# Reading a minibinder's interface with HutX

A methionine sits in a loop of the heme utilization carrier protein HutX from Campylobacterales, with a phenylalanine close by on either side. Our starting design, a 66-residue minibinder with three helices, lies across this greasy patch and its polar surroundings. All structures and binding outcomes here are computed predictions, and none comes from an experiment.

Target sequence: MSDLKKQIDELFEDKKMSVYDAAKQLNVREYDILQYRGDDEFKEVSAENLMKIFEEVSTWGEMLFIKNTPEFIIEIKVSVPMPKKAKGFLNFTDKSGFLGGHLKEESIASIGFVSTKFMGFLGHSLHFYDADHNVIFKLFVNRNEKMKLDEAQEQKFLALKNSF

Starting binder: MSIFKDLSEEQQKSTYEFFRYIAGGPPDEEKLDAAIEELFDYYAKYQPSEESMYSLARLIIEELGI

The two are predicted to dock like this:
């Protein structure tokens, strides 16, 4: 534990590596890095709050959706519609070409509010965890072409986080 | 126009620390500056997420022979 904490401090705190890349390099979960962080960096809520979170997020406009696999990092600027529950799925139906899909509801055990830095750039994201605290997907507060955060989304993210 | 030069002093310092770490040895400072500029030029065009930028930075470092 103390040796892992020292490696985390080096990569994540000192070298400004993202939580994702630090976890990958150390062969641990992102949750292993995040779970001991203060409330200003990490807050976890149970999946009981999943629909409330989507209700809020569906009003925030375009966010950055990330599904990361070793072979394909999918990064889509997209508005997340309010899903409809049916047959054990949350169904994201979007006839306008926004985010669509079918999320198995029971696959999400908890949601993390993550506020951490990469190369000195503060970012905010929702991490959707399975029962083993592996990330299923993420939604990031959007940035413009100059790396600046969307201020309205940032305030909405923080307000939602602080409502729990 | 350069994203990098418009960054705060803290962000610039963090960027250099990040690149020096992934270079793995004593850096050629001119090549380090070139790698940073290339990364931010790439960002201006494609806006990769933080989860893509580490791999991109490593590729740039490798191409420049740092």
């Amino acid at each position: 534990m103390s040796d892992l904490k020292k490696q985390i401090d080096e990569l994540f705190e000192d070298k400004k590596m993202s939580v994702y890349d630090a976890a990958k390099q150390l062969n641990v979960r992102e949750y292993d890095i995040l779970q001991y962080r203060g409330d200003d960096e990490f807050k976890e809520v149970s999946a009981e709050n999943l629909m409330k979170i989507f209700e809020e997020v569906s009003t925030w406009g375009e966010m950055l959706f990330i599904k990361n696999t070793p072979e394909f990092i999918i990064e889509i600027k997209v508005s997340v519609p309010m899903p409809k529950k049916a047959k054990g799925f949350l169904n994201f139906t979007d006839k306008s070409g926004f985010l669509g899909g079918h999320l198995k509801e029971e696959s999400i055990a908890s949601i993390g509010f993550v506020s951490t830095k990469f190369m000195g750039f503060l970012g905010h994201s929702l991490h959707f965890y399975d029962a083993d605290h592996n990330v299923i997907f993420k939604l990031f507060v959007n940035r413009n072409e100059k790396m600046k955060l969307d201020e309205a989304q940032e305030q909405k993210f923080l307000a939602l986080k602080n409502s729990f | 126009m350069s994203i990098f030069k418009d960054l705060s002093e803290e962000q610039q310092k963090s960027t250099y620390e990040f690149f020096r770490y992934i270079a793995g040895g004593p850096p050629d400072e001119e090549k380090l500056d070139a790698a940073i500029e290339e990364l931010f030029d790439y960002y201006a065009k494609y806006q990769p997420s933080e989860e893509s930028m580490y791999s991109l930075a490593r590729l740039i470092i490798e191409e420049l022979g740092i």

That methionine is the target's M119, near F118 and F121. Swaps always name binder residues. Each variant is built from and compared with the reference, the best design so far.

## Helix 3 and its neighbors

The first variant combines S14H, E17W, E51A and Y54L. In helix 1, S14 touches target K16 and M119, and E17 grazes target D14 and K16. In helix 3, E51 contacts target Y20, I66, N68 and K138, while Y54 rests against target M17 and D21. For this variant, predicted affinity declines sharply. The binder cannot be placed reliably, so no contacts are available to assign blame.

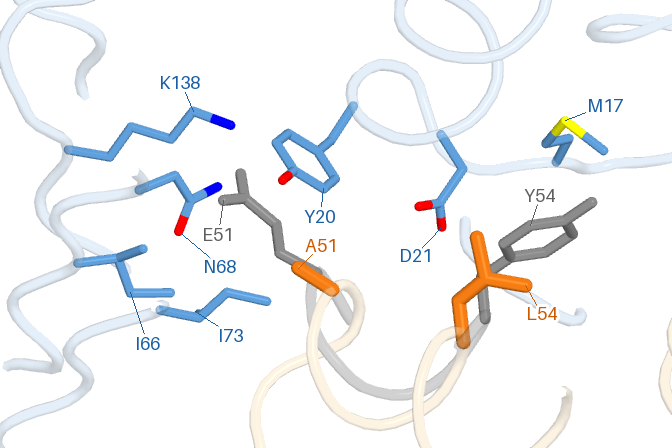
E51A and Y54L near target M17, D21, N68 and K138, with old side chains gray, new ones orange and target residues blue. The close-ups each come from a single predicted structure, whose polar contacts are dashed; the discussion ignores those that don't recur across predictions.

Next, Y54S replaces the ring lying against target M17 and D21. Taken on its own, it appears to favor binding in the prediction, and it enters the reference. Serine keeps only the D21 contact, while helix 1 gains a salt bridge and a backbone hydrogen bond to target D14. A smaller side chain may let the binder settle more comfortably.

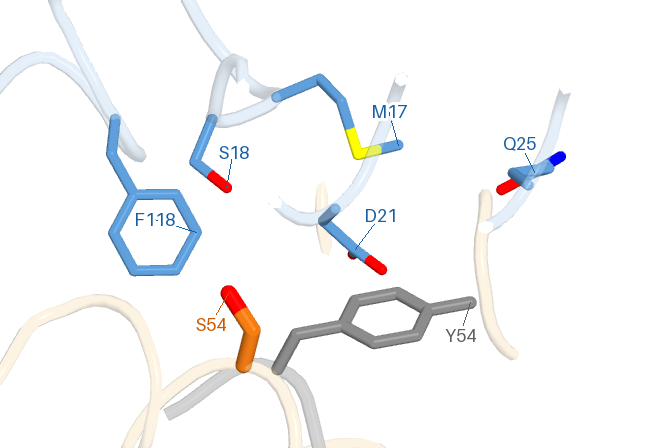
Y54S beside target M17, S18 and D21.

S54F exchanges that serine, which touches target D21, for phenylalanine. What it produces is weaker predicted binding, so serine stays. The ring regains target M17, but both new links to target D14 vanish. Tyrosine and phenylalanine both trail serine, suggesting that ring bulk is the difficulty.

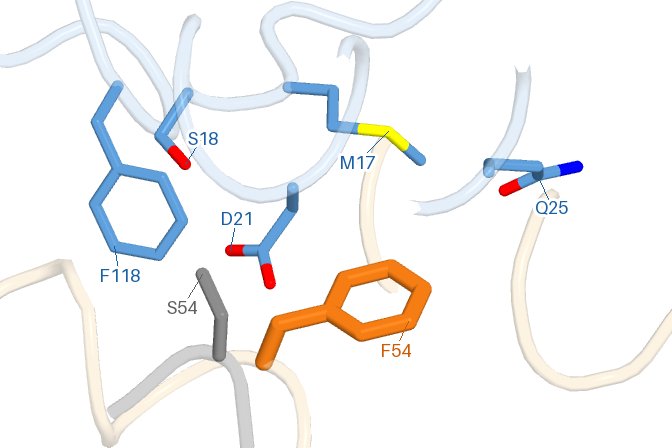
S54F beside target M17, D21 and F118.

L7V, E17Y, F19G and E50N come together. Beforehand, L7 touches target F121, E17 meets target D14 and K16, F19 skims target M119, and E50 lies against target F118 and F140. Computed affinity declines steeply. N50 gains hydrogen bonds to target R143 and the F121 backbone, but V7 scarcely reaches F121 and G19 has no lasting contact. Glycine may also destabilize helix 1, though no swap is isolated.

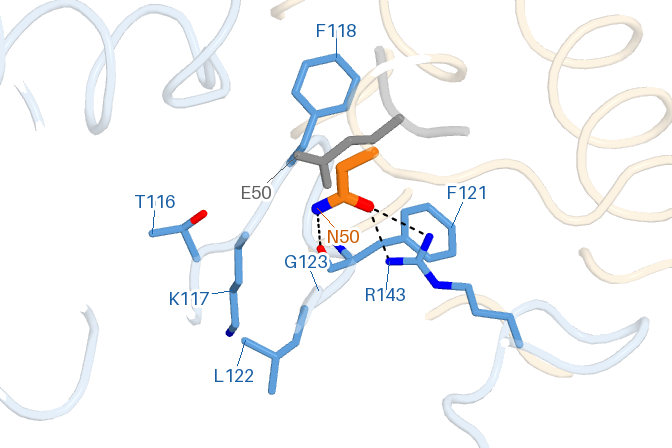
E50N among target F118, F121 and R143.

## Helices 1 and 2 against the target's loops

Y43R changes a helix 2 tyrosine that touches target E145 and M147 and hydrogen-bonds to the N144 backbone. By itself, it appears to strongly disfavor modelled binding. Arginine retains only M147, so the missing backbone bond is a plausible cause.

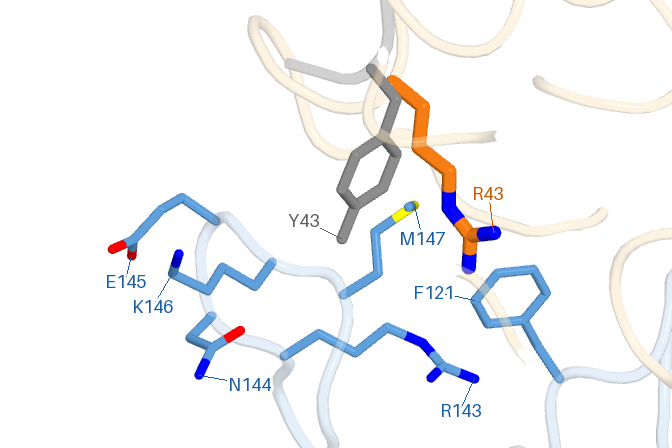
Y43R beside target N144, E145 and M147.

Now consider L7F, F18Y, F40Y and E51D. L7 touches target F121, F18 nestles among target K16, M17, F118 and M119, and F40 meets target F121 and M147. E51 touches target Y20 and I66 and bonds to N68 and K138. The set produces tighter predicted binding, and all four swaps join the reference.

F7 now also reaches target M147, Y18 adds a hydrogen bond to target D21, and Y40 trades target M147 for M119. D51 gives up target I66 but keeps its hydrogen bond and salt bridge. Fuller coverage of the greasy patch and the new hydroxyl bond may both help, but the credit belongs to the group.

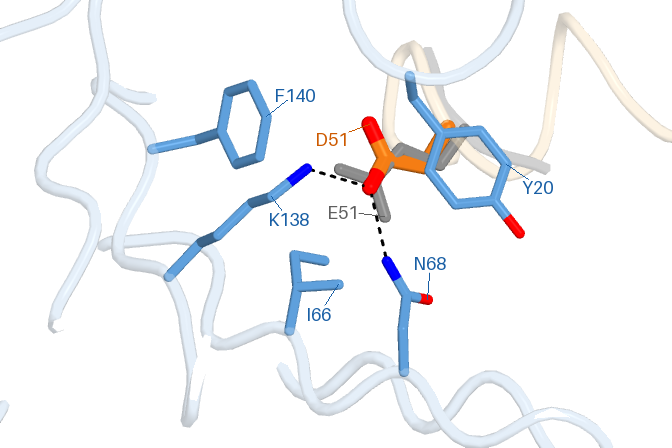
E51D near target Y20, N68 and K138.

Another variant carries I3L, Y18T, Y21I and L39I. I3 grazes target E145 and K146, Y18 occupies the niche just described, Y21 lies along target L11, K15, M17 and Q25, and L39 touches target M119. Expected affinity declines greatly. T18 bonds to the target's K16 backbone but loses M17, D21 and F118. I21 reaches only target K16 and M17, I39 disengages, and L3 meets target K146. The smaller replacements for the tyrosines probably leave this surface poorly filled.

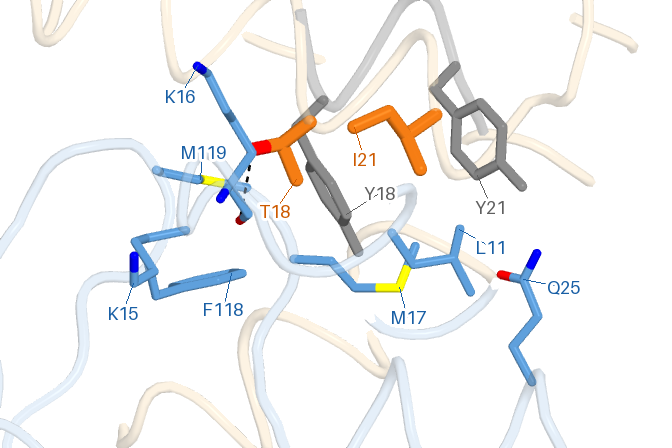
Y18T and Y21I near target K16, M17, Q25 and M119.

D33E lengthens a helix 2 residue with no persistent target contact. Alone, it appears binding-neutral in the prediction. Glutamate finds no partner either and keeps the charge, which likely explains the result. The reference stands.

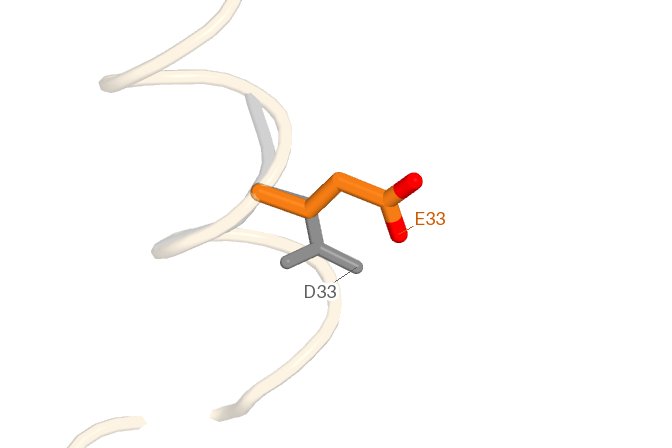
D33E, with no target residue near enough to draw.

## Around target D21, M119 and N144

E50D, D51E, S54Y and R58S all alter helix 3. E50 touches target F118 and F140, and D51 bonds to target N68 and K138. S54 hydrogen-bonds to target S18, while R58 bonds to target D21 and Q25. They produce much weaker computed binding. D50 gains a salt bridge to target R143 and E51 keeps its bonds, but S58 loses contact. Y54 presses against target M17 and D21, and binder Y18 loses its D21 bond. Disruption around that aspartate is a reasonable suspect.

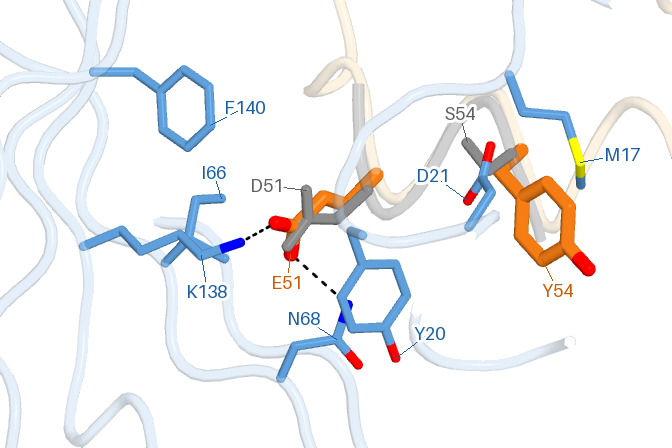
D51E and S54Y near target M17, D21, N68 and K138.

T15S removes a methyl group from a helix 1 residue touching target M119. Predicted affinity holds steady, and the reference keeps threonine. Serine only brushes M119, suggesting that this contact contributes little.

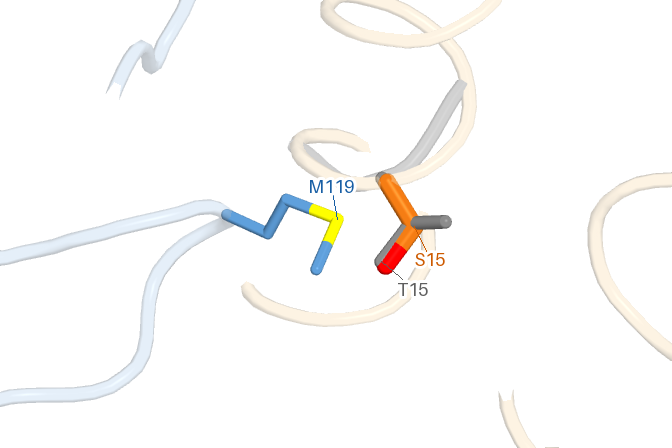
T15S beside target M119.

Y43Q revisits the tyrosine that touches target R143, E145 and M147 and bonds to the N144 backbone. On its own, it appears neutral for modelled binding and is not adopted. Glutamine keeps M147 and the backbone bond. Set beside arginine, this suggests that the bond matters more than the ring.

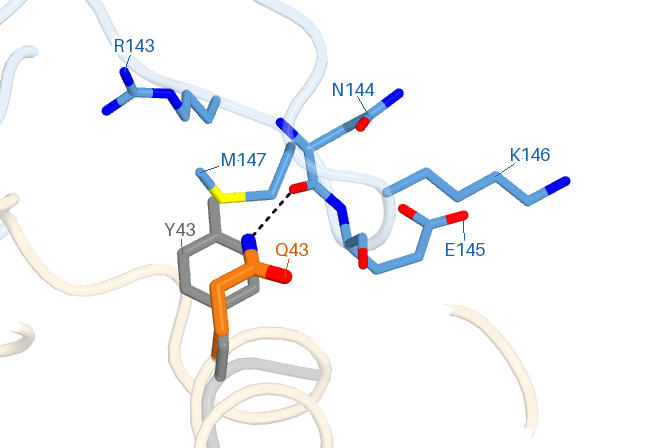
Y43Q beside target R143, N144 and M147.

Y18M replaces the ring that sits among target K16, M17, F118 and M119 and bonds to D21. What it produces is far weaker predicted binding. Methionine touches only M119. A flexible hydrophobic chain apparently cannot substitute for a broad ring with a polar tip.

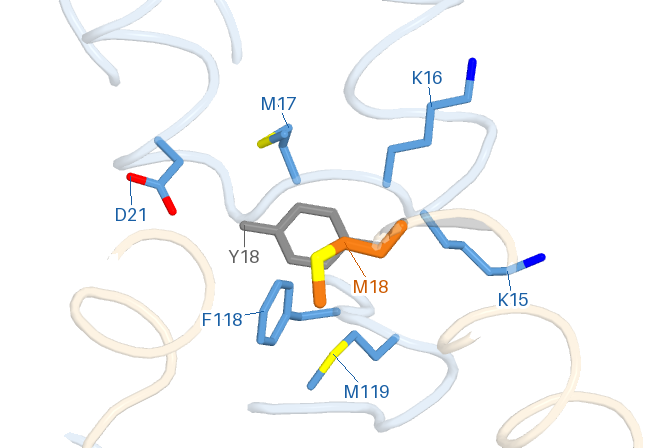
Y18M among target K16, M17, D21, F118 and M119.

I3Y, F7L, Y21S and S54H follow. I3 skims target E145 and K146, F7 spans target F121 and M147, Y21 covers target L11, K15, M17 and Q25, and S54 meets target S18 and D21. Computed affinity declines sharply. Y3 touches target K146 and H54 reaches target S18, Y20 and F118, but L7 keeps only target F121 and S21 only target M17. Binder Y18 also loses target K16 and M17, so diminished aromatic packing may outweigh the gains.

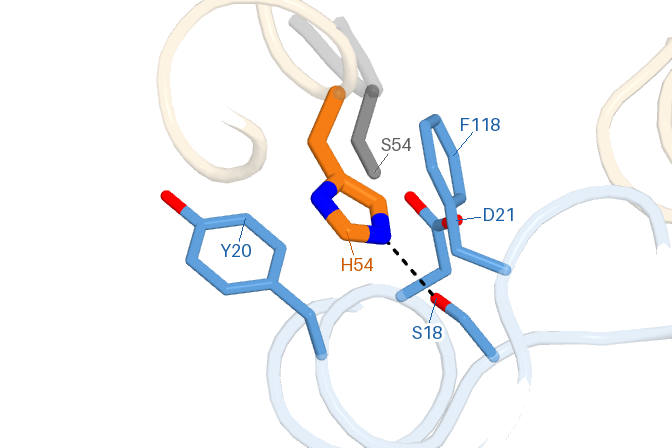
S54H near target S18, Y20, D21 and F118.

## Along the target's strands

E10D shortens a helix 1 residue that just reaches target K117. Taken alone, it appears binding-neutral in the model and is set aside. Aspartate grazes target G120 instead, consistent with a peripheral position.

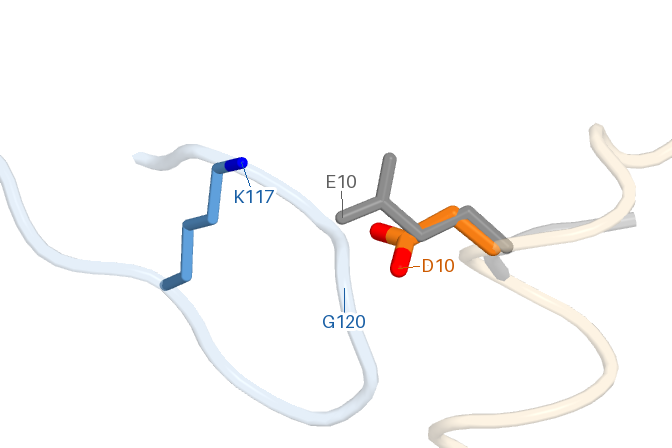
E10D near target K117 and G120.

S49N alters the loop before helix 3, where serine touches target I66 and bonds to E75 through both side chain and backbone. It produces essentially unaltered predicted binding, so serine remains. Asparagine loses the side-chain bond but adds contact with target L64 and F140, perhaps an even trade.

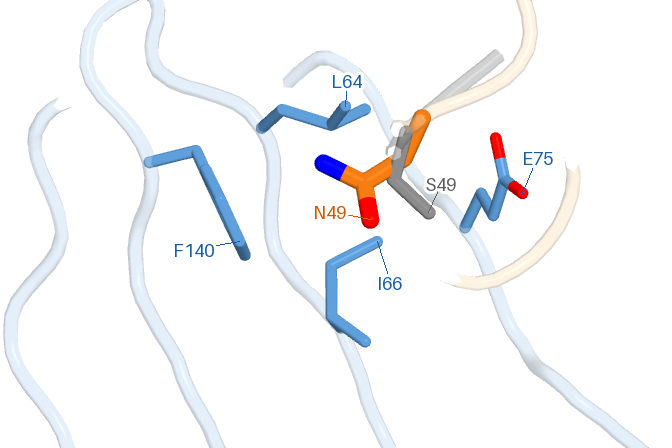
S49N near target L64, I66, E75 and F140.

Y43F, Y46F, E50F and R58S arrive together. Y43 bonds to the target's N144 backbone, Y46 has no stable partner, E50 touches target F118 and F140, and R58 bonds to target D21 and Q25. Expected affinity declines. F50 spreads across target F118, F121, L122, G123 and R143, while F46 stays uninvolved. The polar bonds from positions 43 and 58 disappear, and the added packing seems insufficient to compensate.

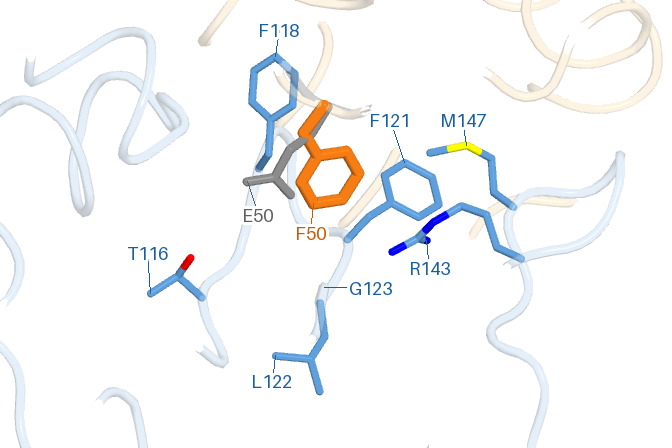
E50F among target F118, F121, L122 and R143.

Q11Y, Y43F, S49Q and R58K span the binder. Q11 touches target G120 and F121, Y43 bonds to target N144, S49 to target E75, and R58 to target D21 and Q25. Together, the swaps appear to strongly disfavor predicted binding. Y11 gains a hydrogen bond to target G120, and Q49 bonds to target V141 and R143 in place of E75. F43 loses its bond, and K58 keeps only the salt bridge to target D21. The new bonds may be worth less than the old, but the contacts do not single out a cause.

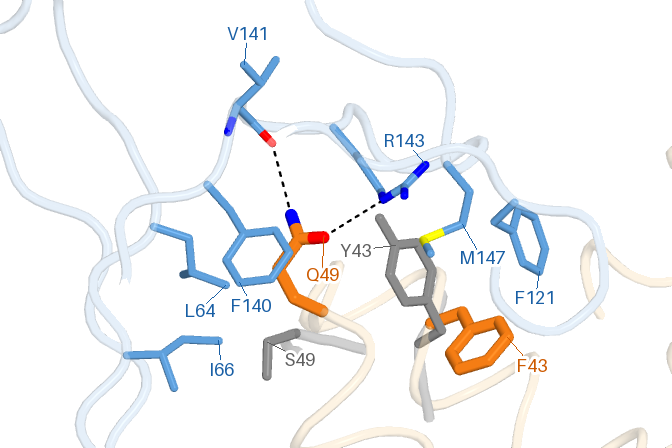
S49Q and Y43F near target F121, F140, V141, R143 and M147.

## The whole interface

The best design is the sixth variant, carrying L7F, F18Y, F40Y, E51D and the earlier Y54S. Its predicted binding is far better than the starting design's, and its interface is modelled with confidence.

Final binder: MSIFKDFSEEQQKSTYEYFRYIAGGPPDEEKLDAAIEELYDYYAKYQPSEDSMSSLARLIIEELGI

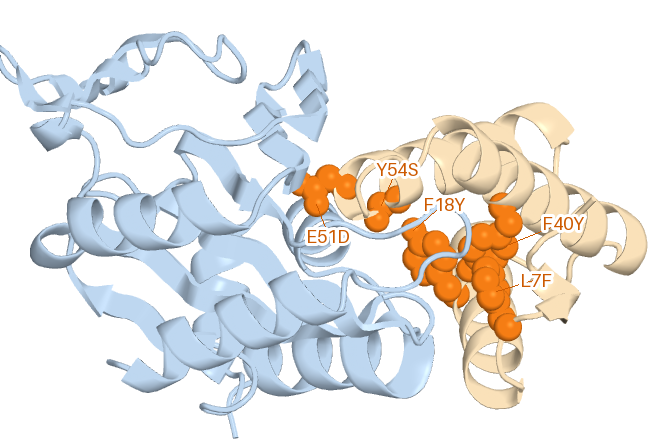
The final complex, with the target pale blue, the binder pale orange and side chains that differ from the start as orange spheres.

The predictions favor an aromatic ring at binder position 18, with tyrosine both covering the target's M119 patch and reaching D21. They favor a small residue at 54, and a side chain at 43, tyrosine or glutamine, that bonds to the target's N144 backbone. Less directly, the grouped swaps support aromatics at binder positions 7, 21 and 40, an acid at 51 facing target K138, and arginine at 58 facing target D21 and Q25. Binder positions 10, 15, 33 and 49 tolerate the conservative single swaps tried, with 49 keeping its backbone bond to target E75. The predictions argue against a bulky ring at 54, methionine at 18, arginine at 43, and combinations that strip the tyrosines from helix 1 or surrender several established polar bonds for new contacts.